# Mutating a minibinder against a phage protein

The target, a phage protein: MNELTRLKDAITSTIKLAMPQLQTVEAFPKMLEGITEPALHYAITGLDQAADPGDGRSCLRATFEARVRVDPELAQAPLQAAVLAAQLLELLRCQQWNLDFVEGATAVWAKPAGTAADPAYRAEWIVQWQQLVYLGQEQWPWPDQPPGTLVLGFSPDTGPGHEDRYQSPEHMA

The starting binder: MQQIWLALKSEDYSVFLRIDIEPEGDVYVINIYLVIKTKKRIKSITAELKAKTLEEALKIGFKVAYEVMKNAEKLVKLIEQ

Nothing was tested in the lab, so all the structures and binding outcomes here are computed predictions.

1. Q3E ranked about level with the starting design, which stayed the reference. In the binder's first strand, Gln3 had hydrogen-bonded to the target's Tyr166 and paired backbones with Gly153. Glutamate, similar in shape and also a hydrogen-bond acceptor, kept both bonds. It added contact with the target's Thr158, while the binder's Met1 lost its bond to that residue.

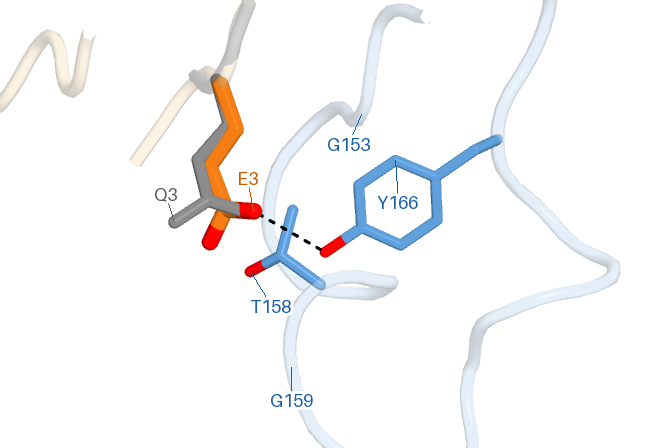
Q3E beside the target's Gly153, Thr158 and Tyr166, with the old side chain gray, the new one orange and target residues blue. Here and below, any dashes link polar atoms that lie close in one sampled model; only those that persist from model to model count as bonds in the text.

2. K37R made predicted binding much stronger and became the reference. Lys37, in the binder's third strand, had formed a salt bridge with the target's Asp100, close to the positive Arg57. Arginine kept that arrangement and also reached the target's Glu138. Its broad charged tip probably suited the gap between these acids.

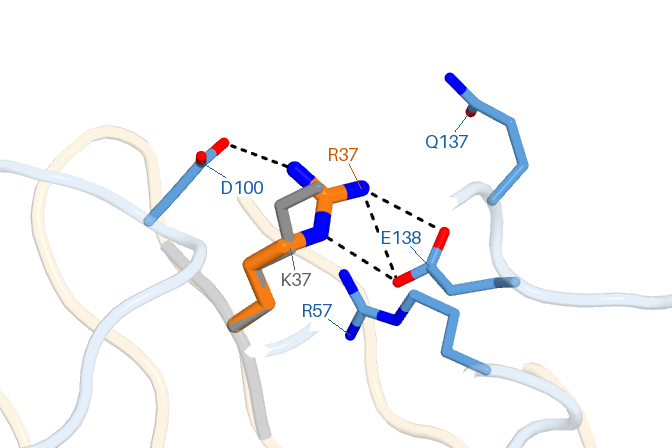
K37R among the target's Arg57, Asp100 and Glu138.

3. I42L left the ranking essentially unchanged and was not kept. Ile42, in the binder's fourth strand, lay against the target's Asp100 through Glu103 and Tyr134, with a backbone hydrogen bond to Gln96. Leucine, an equally large hydrophobic residue, preserved all of this.

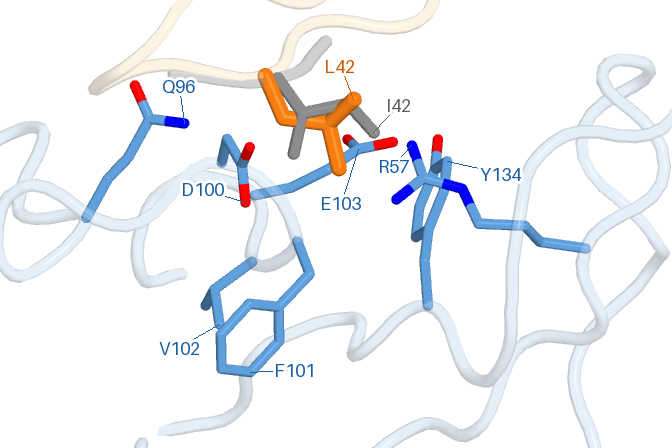
I42L with the target's Gln96, Phe101, Val102 and Tyr134.

4. L6I with K39R ranked lower than the reference. In the first strand, isoleucine met the target's Gly148 and Leu150 just as leucine had, and loop residue 39 only grazed the target either way. The binder's Lys9 lost touch with the target's Pro147, but the contacts gave no clear explanation.

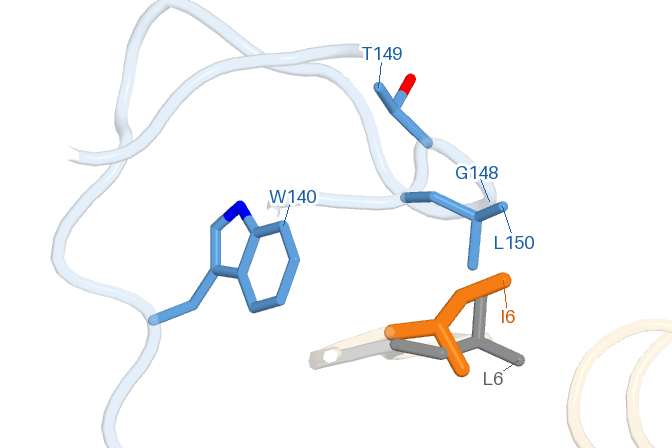
L6I next to the target's Gly148 and Leu150.

5. V35R and K40L together weakened predicted binding sharply. The third strand's Val35 had rested against the target's Pro53 and Asp55. Arginine gained a salt bridge to Asp55 and contact with Tyr134, while loop residue 40 kept its partners. However, the binder's Arg18 lost its salt bridge to the target's Asp52, and other hydrogen bonds disappeared. The bulkier arginine may have disturbed the fit, though neither mutation was tried alone.

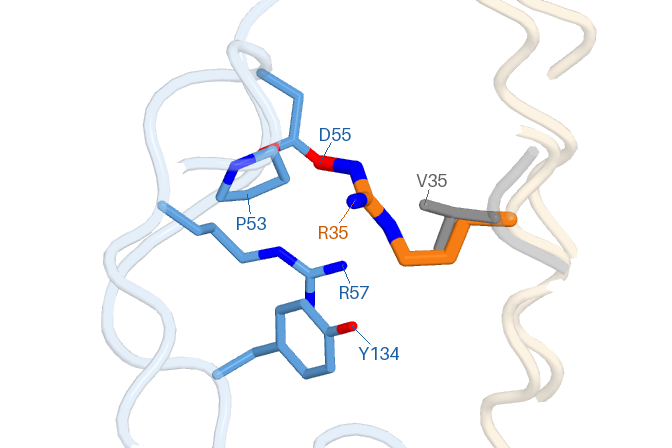
V35R near the target's Pro53, Asp55 and Tyr134.

6. The pair K40P and R41K ranked far lower. The binder's Lys40 had made a backbone hydrogen bond with the target's Leu99, which was lost with proline, a residue lacking a backbone NH. Lysine at 41 still touched the target's Gln96 but no longer hydrogen-bonded to it. Either loss could have contributed.

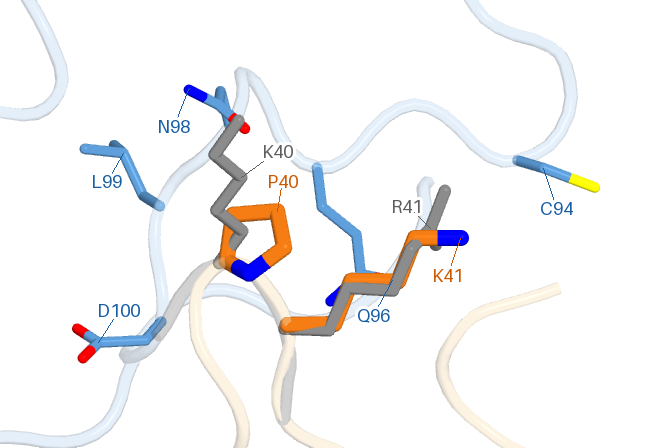
K40P and R41K alongside the target's Gln96, Asn98 and Leu99.

7. With V35S and F62M, predicted binding was weaker. Serine hydrogen-bonded to the target's Asp55 but gave up valine's contact with Pro53. In the binder's helix, Phe62 had covered the target's Leu150 and Leu152, whereas methionine reached only Leu152. Both mutations reduced nonpolar contact, a plausible reason for the drop.

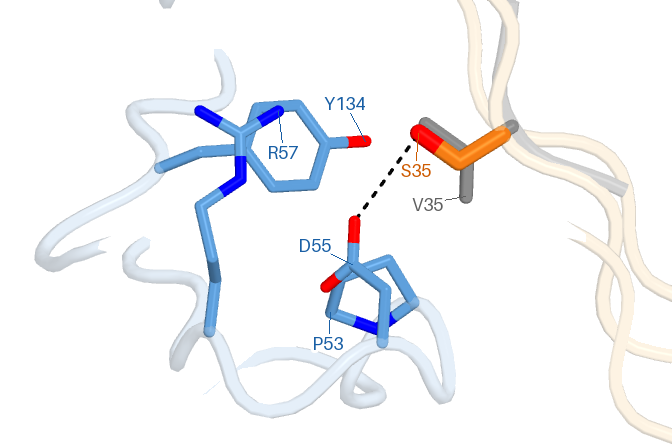
V35S facing the target's Pro53 and Asp55.

8. Q3L plus I42K ranked far below the reference, and the complex could not be modelled with confidence, leaving the new contacts unknown. Leucine could not have supplied Gln3's side-chain bond to the target's Tyr166, and lysine would have brought a charge near the target's Phe101 and Val102. Either might have been responsible.

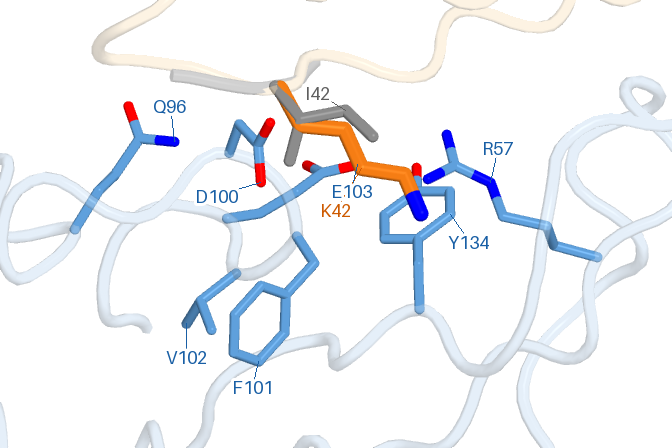
I42K laid onto the earlier design's pose, near the target's Phe101, Val102 and Tyr134.

9. Combining F16L with K40R gave much weaker predicted binding. Phe16, in the binder's second strand, had spanned the target's Asp55 and Glu138, and leucine reached only Asp55. Arg40 hydrogen-bonded to the target's Asn98 but lost the backbone bond to Leu99. The cost could not be assigned to one mutation.

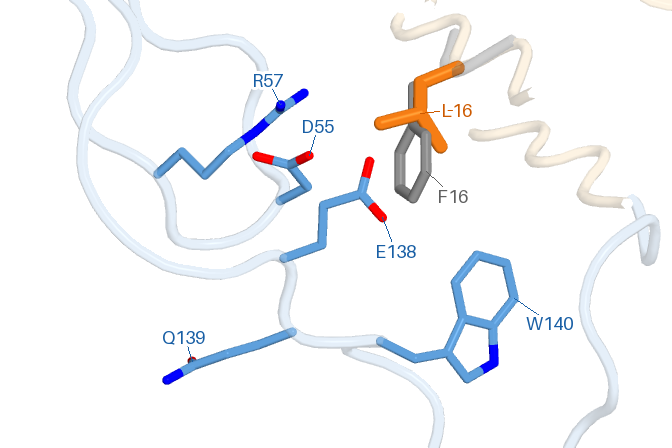
F16L with the target's Asp55 and Glu138.

10. Q2H ranked higher and joined K37R in the new reference. At the start of the binder's first strand, Gln2 had touched the target's Phe154 and hydrogen-bonded to the backbone of Ser155. Histidine did both and also nestled against Ser155. Its flat, polar ring probably added a closer fit without sacrificing the bond.

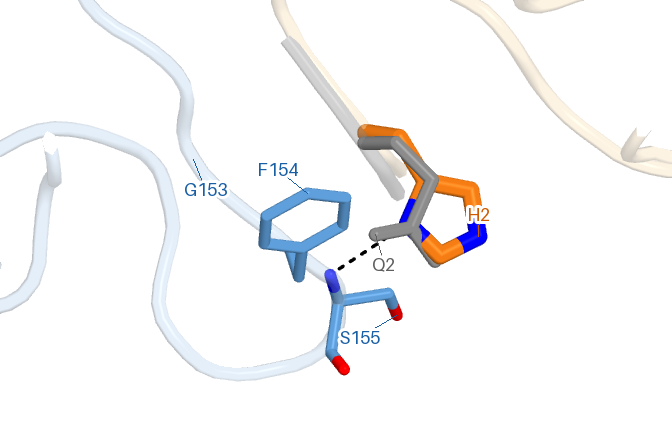
Q2H beside the target's Phe154 and Ser155.

11. Q3E and I42L, applied together, ranked lower. Both new residues retained their predecessors' contacts, but the binder's Met1 lost its backbone pairing with the target's Ser155, and the binder's Arg18 lost its salt bridge to Asp52. Mutations that had each been neutral on an earlier reference were unfavorable when combined on this one.

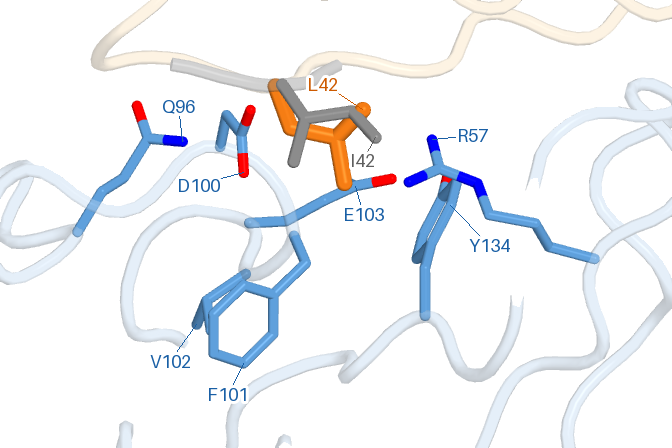
I42L among the target's Asp100, Phe101, Val102 and Tyr134.

12. Predicted binding fell steeply with Q3F. Phenylalanine kept the backbone pairing with the target's Gly153 and lay against Thr158 and Tyr166, but could not form glutamine's hydrogen bond to Tyr166. The binder's Met1 and His2 also lost hydrogen bonds. The ring seemed a poor substitute for a polar tip.

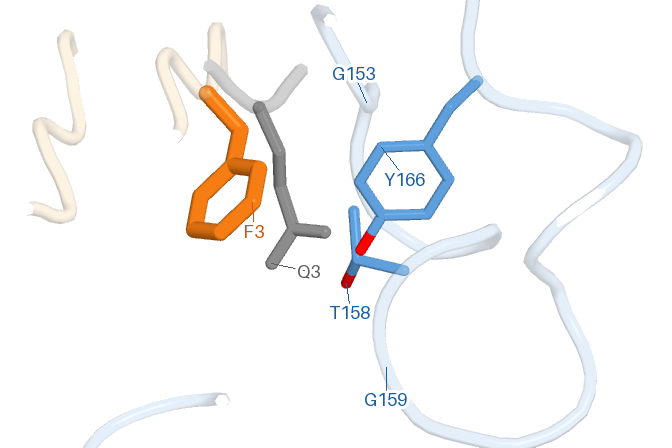
Q3F next to the target's Gly153, Thr158 and Tyr166.

13. F16V ranked much lower. Like leucine before it, valine stayed in touch with the target's Asp55 but fell short of Glu138. With no second mutation involved, this suggested that the site needed the size of the binder's phenylalanine, and that being hydrophobic was not enough.

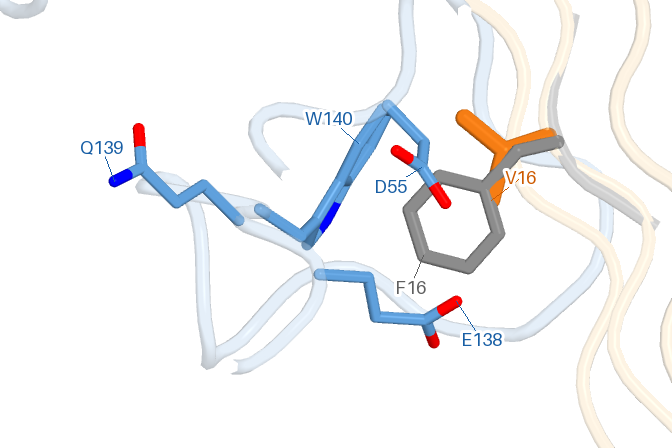
F16V near the target's Asp55 and Glu138.

14. R37H with K43R strengthened predicted binding, and both entered the reference. The binder's Arg37 had bridged the target's Asp100 and Glu138 while sitting near the like-charged Arg57. Histidine traded those salt bridges for hydrogen bonds to Arg57 and Asp100, including Asp100's backbone. In the fourth strand, Arg43 gave up lysine's salt bridge to the target's Glu103 and only brushed the surface. Mostly neutral histidine may have relieved repulsion from Arg57, but its effect was not isolated.

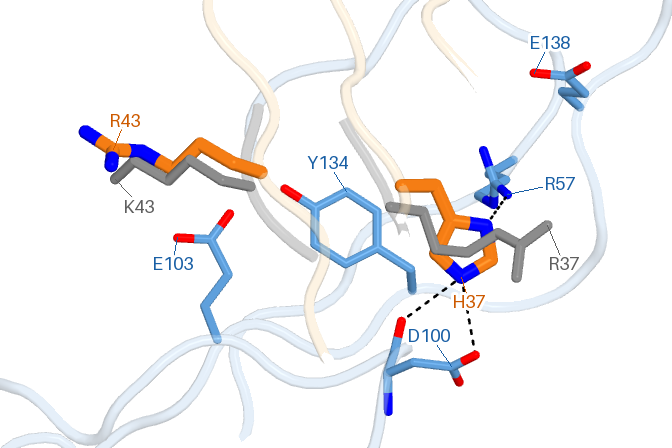
R37H and K43R with the target's Arg57, Asp100, Glu103 and Glu138.

15. Y33T and S44M produced a far lower ranking. The third strand's Tyr33 had covered the target's Pro53 and Gly54, while threonine reached only Pro53. In the fourth strand, methionine kept serine's contacts with the target's Pro53 and Tyr134 and extended to Ala51 and Cys59. The binder's Phe16 also left Gly54, so poorer coverage of that loop may have outweighed the gains.

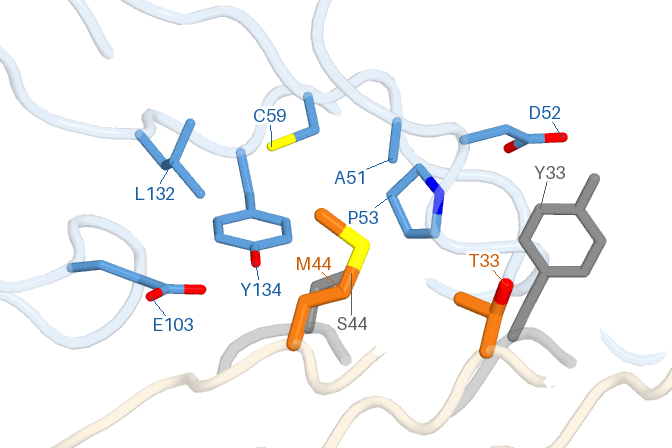
Y33T and S44M around the target's Ala51, Pro53, Cys59 and Tyr134.

16. I42L, tried alone on this reference, made predicted binding far weaker. The binder's Ile42 now sat against the target's Arg57, Asp100, Phe101 and Tyr134, and leucine retained only Tyr134. Since the same mutation had once been neutral, tolerance for leucine's different branching apparently depended on its neighbors, perhaps the changed residues 37 and 43.

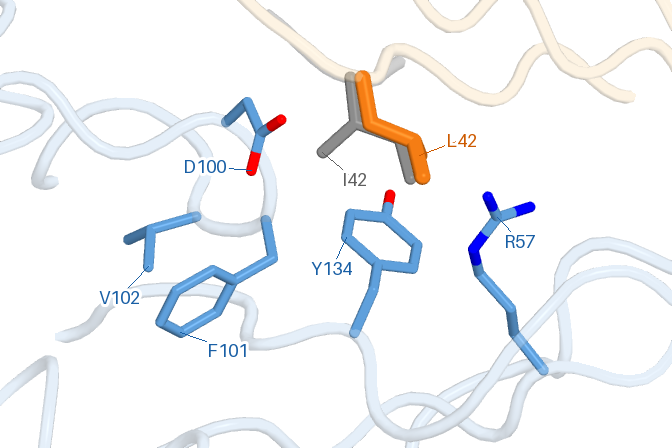
I42L with the target's Arg57, Asp100, Phe101 and Tyr134.

17. W5F ranked well below the reference, a large drop. In the first strand, phenylalanine still met the target's Trp140, Trp142 and Tyr166 and kept the backbone bond to Val151. Those unchanged partners did not explain the result. The smaller ring may have filled this aromatic cluster less fully, and the binder's contacts around the target's Gly54 also thinned.

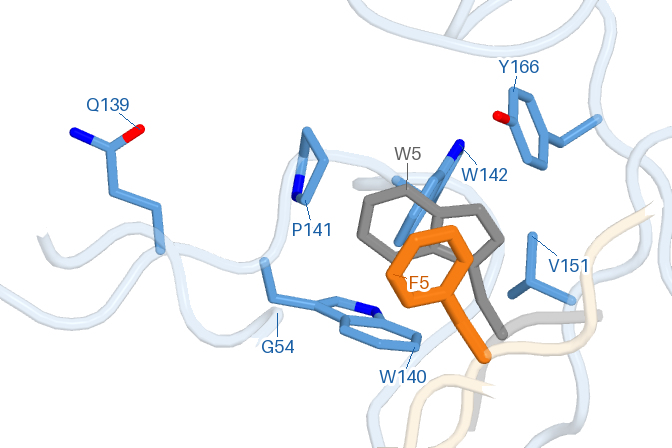
W5F among the target's Trp140, Trp142 and Tyr166.

18. Q3M gave much weaker predicted binding. Methionine kept the backbone pairing with the target's Gly153 and touched Thr158 and Tyr166, but lost the hydrogen bond to Tyr166, as phenylalanine had. Only glutamate, which preserved that bond, had ever been tolerated here, suggesting that the polar contact mattered.

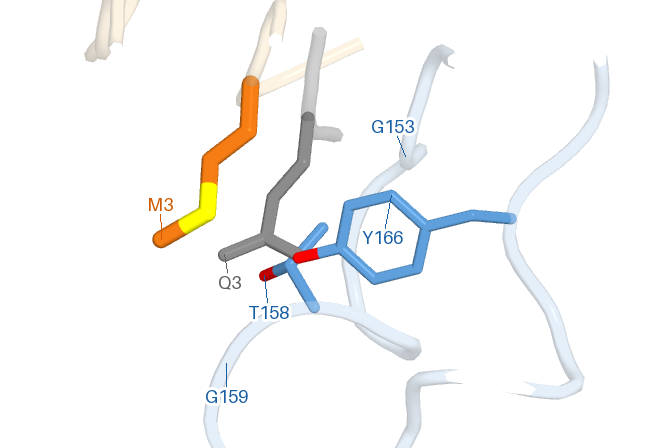
Q3M beside the target's Gly153, Thr158 and Tyr166.

The best design came from step 14 and differed from the start by Q2H, K37H (by way of arginine) and K43R. It ranked far higher than the starting binder, and its interface was predicted with confidence.

Its sequence: MHQIWLALKSEDYSVFLRIDIEPEGDVYVINIYLVIHTKKRIRSITAELKAKTLEEALKIGFKVAYEVMKNAEKLVKLIEQ

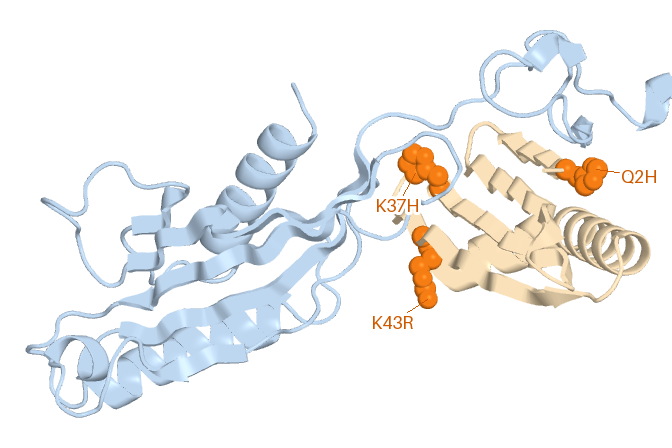
The final complex, with the target pale blue, the binder pale orange and side chains that differ from the start as orange spheres.

For this target, the predictions favor a first strand that pairs backbones with the target's Gly148 to Ser155 stretch. Along that strand they prefer histidine at binder position 2, a hydrogen-bonding glutamine at 3 facing the target's Tyr166, and tryptophan at 5 in the aromatic cluster. Across the binder's sheet, they favor phenylalanine at 16 and isoleucine at 42. Position 37 did best with a side chain able to engage the target's Asp100 and a second partner: arginine, or better still histidine accompanied by Arg43. Tyr33, Val35 and Ser44 over the target's Pro53 loop, and Phe62 over its leucines, also look worth keeping, though they were only mutated in pairs.

The predictions argue against nonpolar residues at binder position 3, smaller side chains at 5 or 16, and, less certainly, breaking the backbone bond at 40. They also caution against assuming that a new salt bridge will help, or that a conservative mutation will stay harmless once its neighbors change.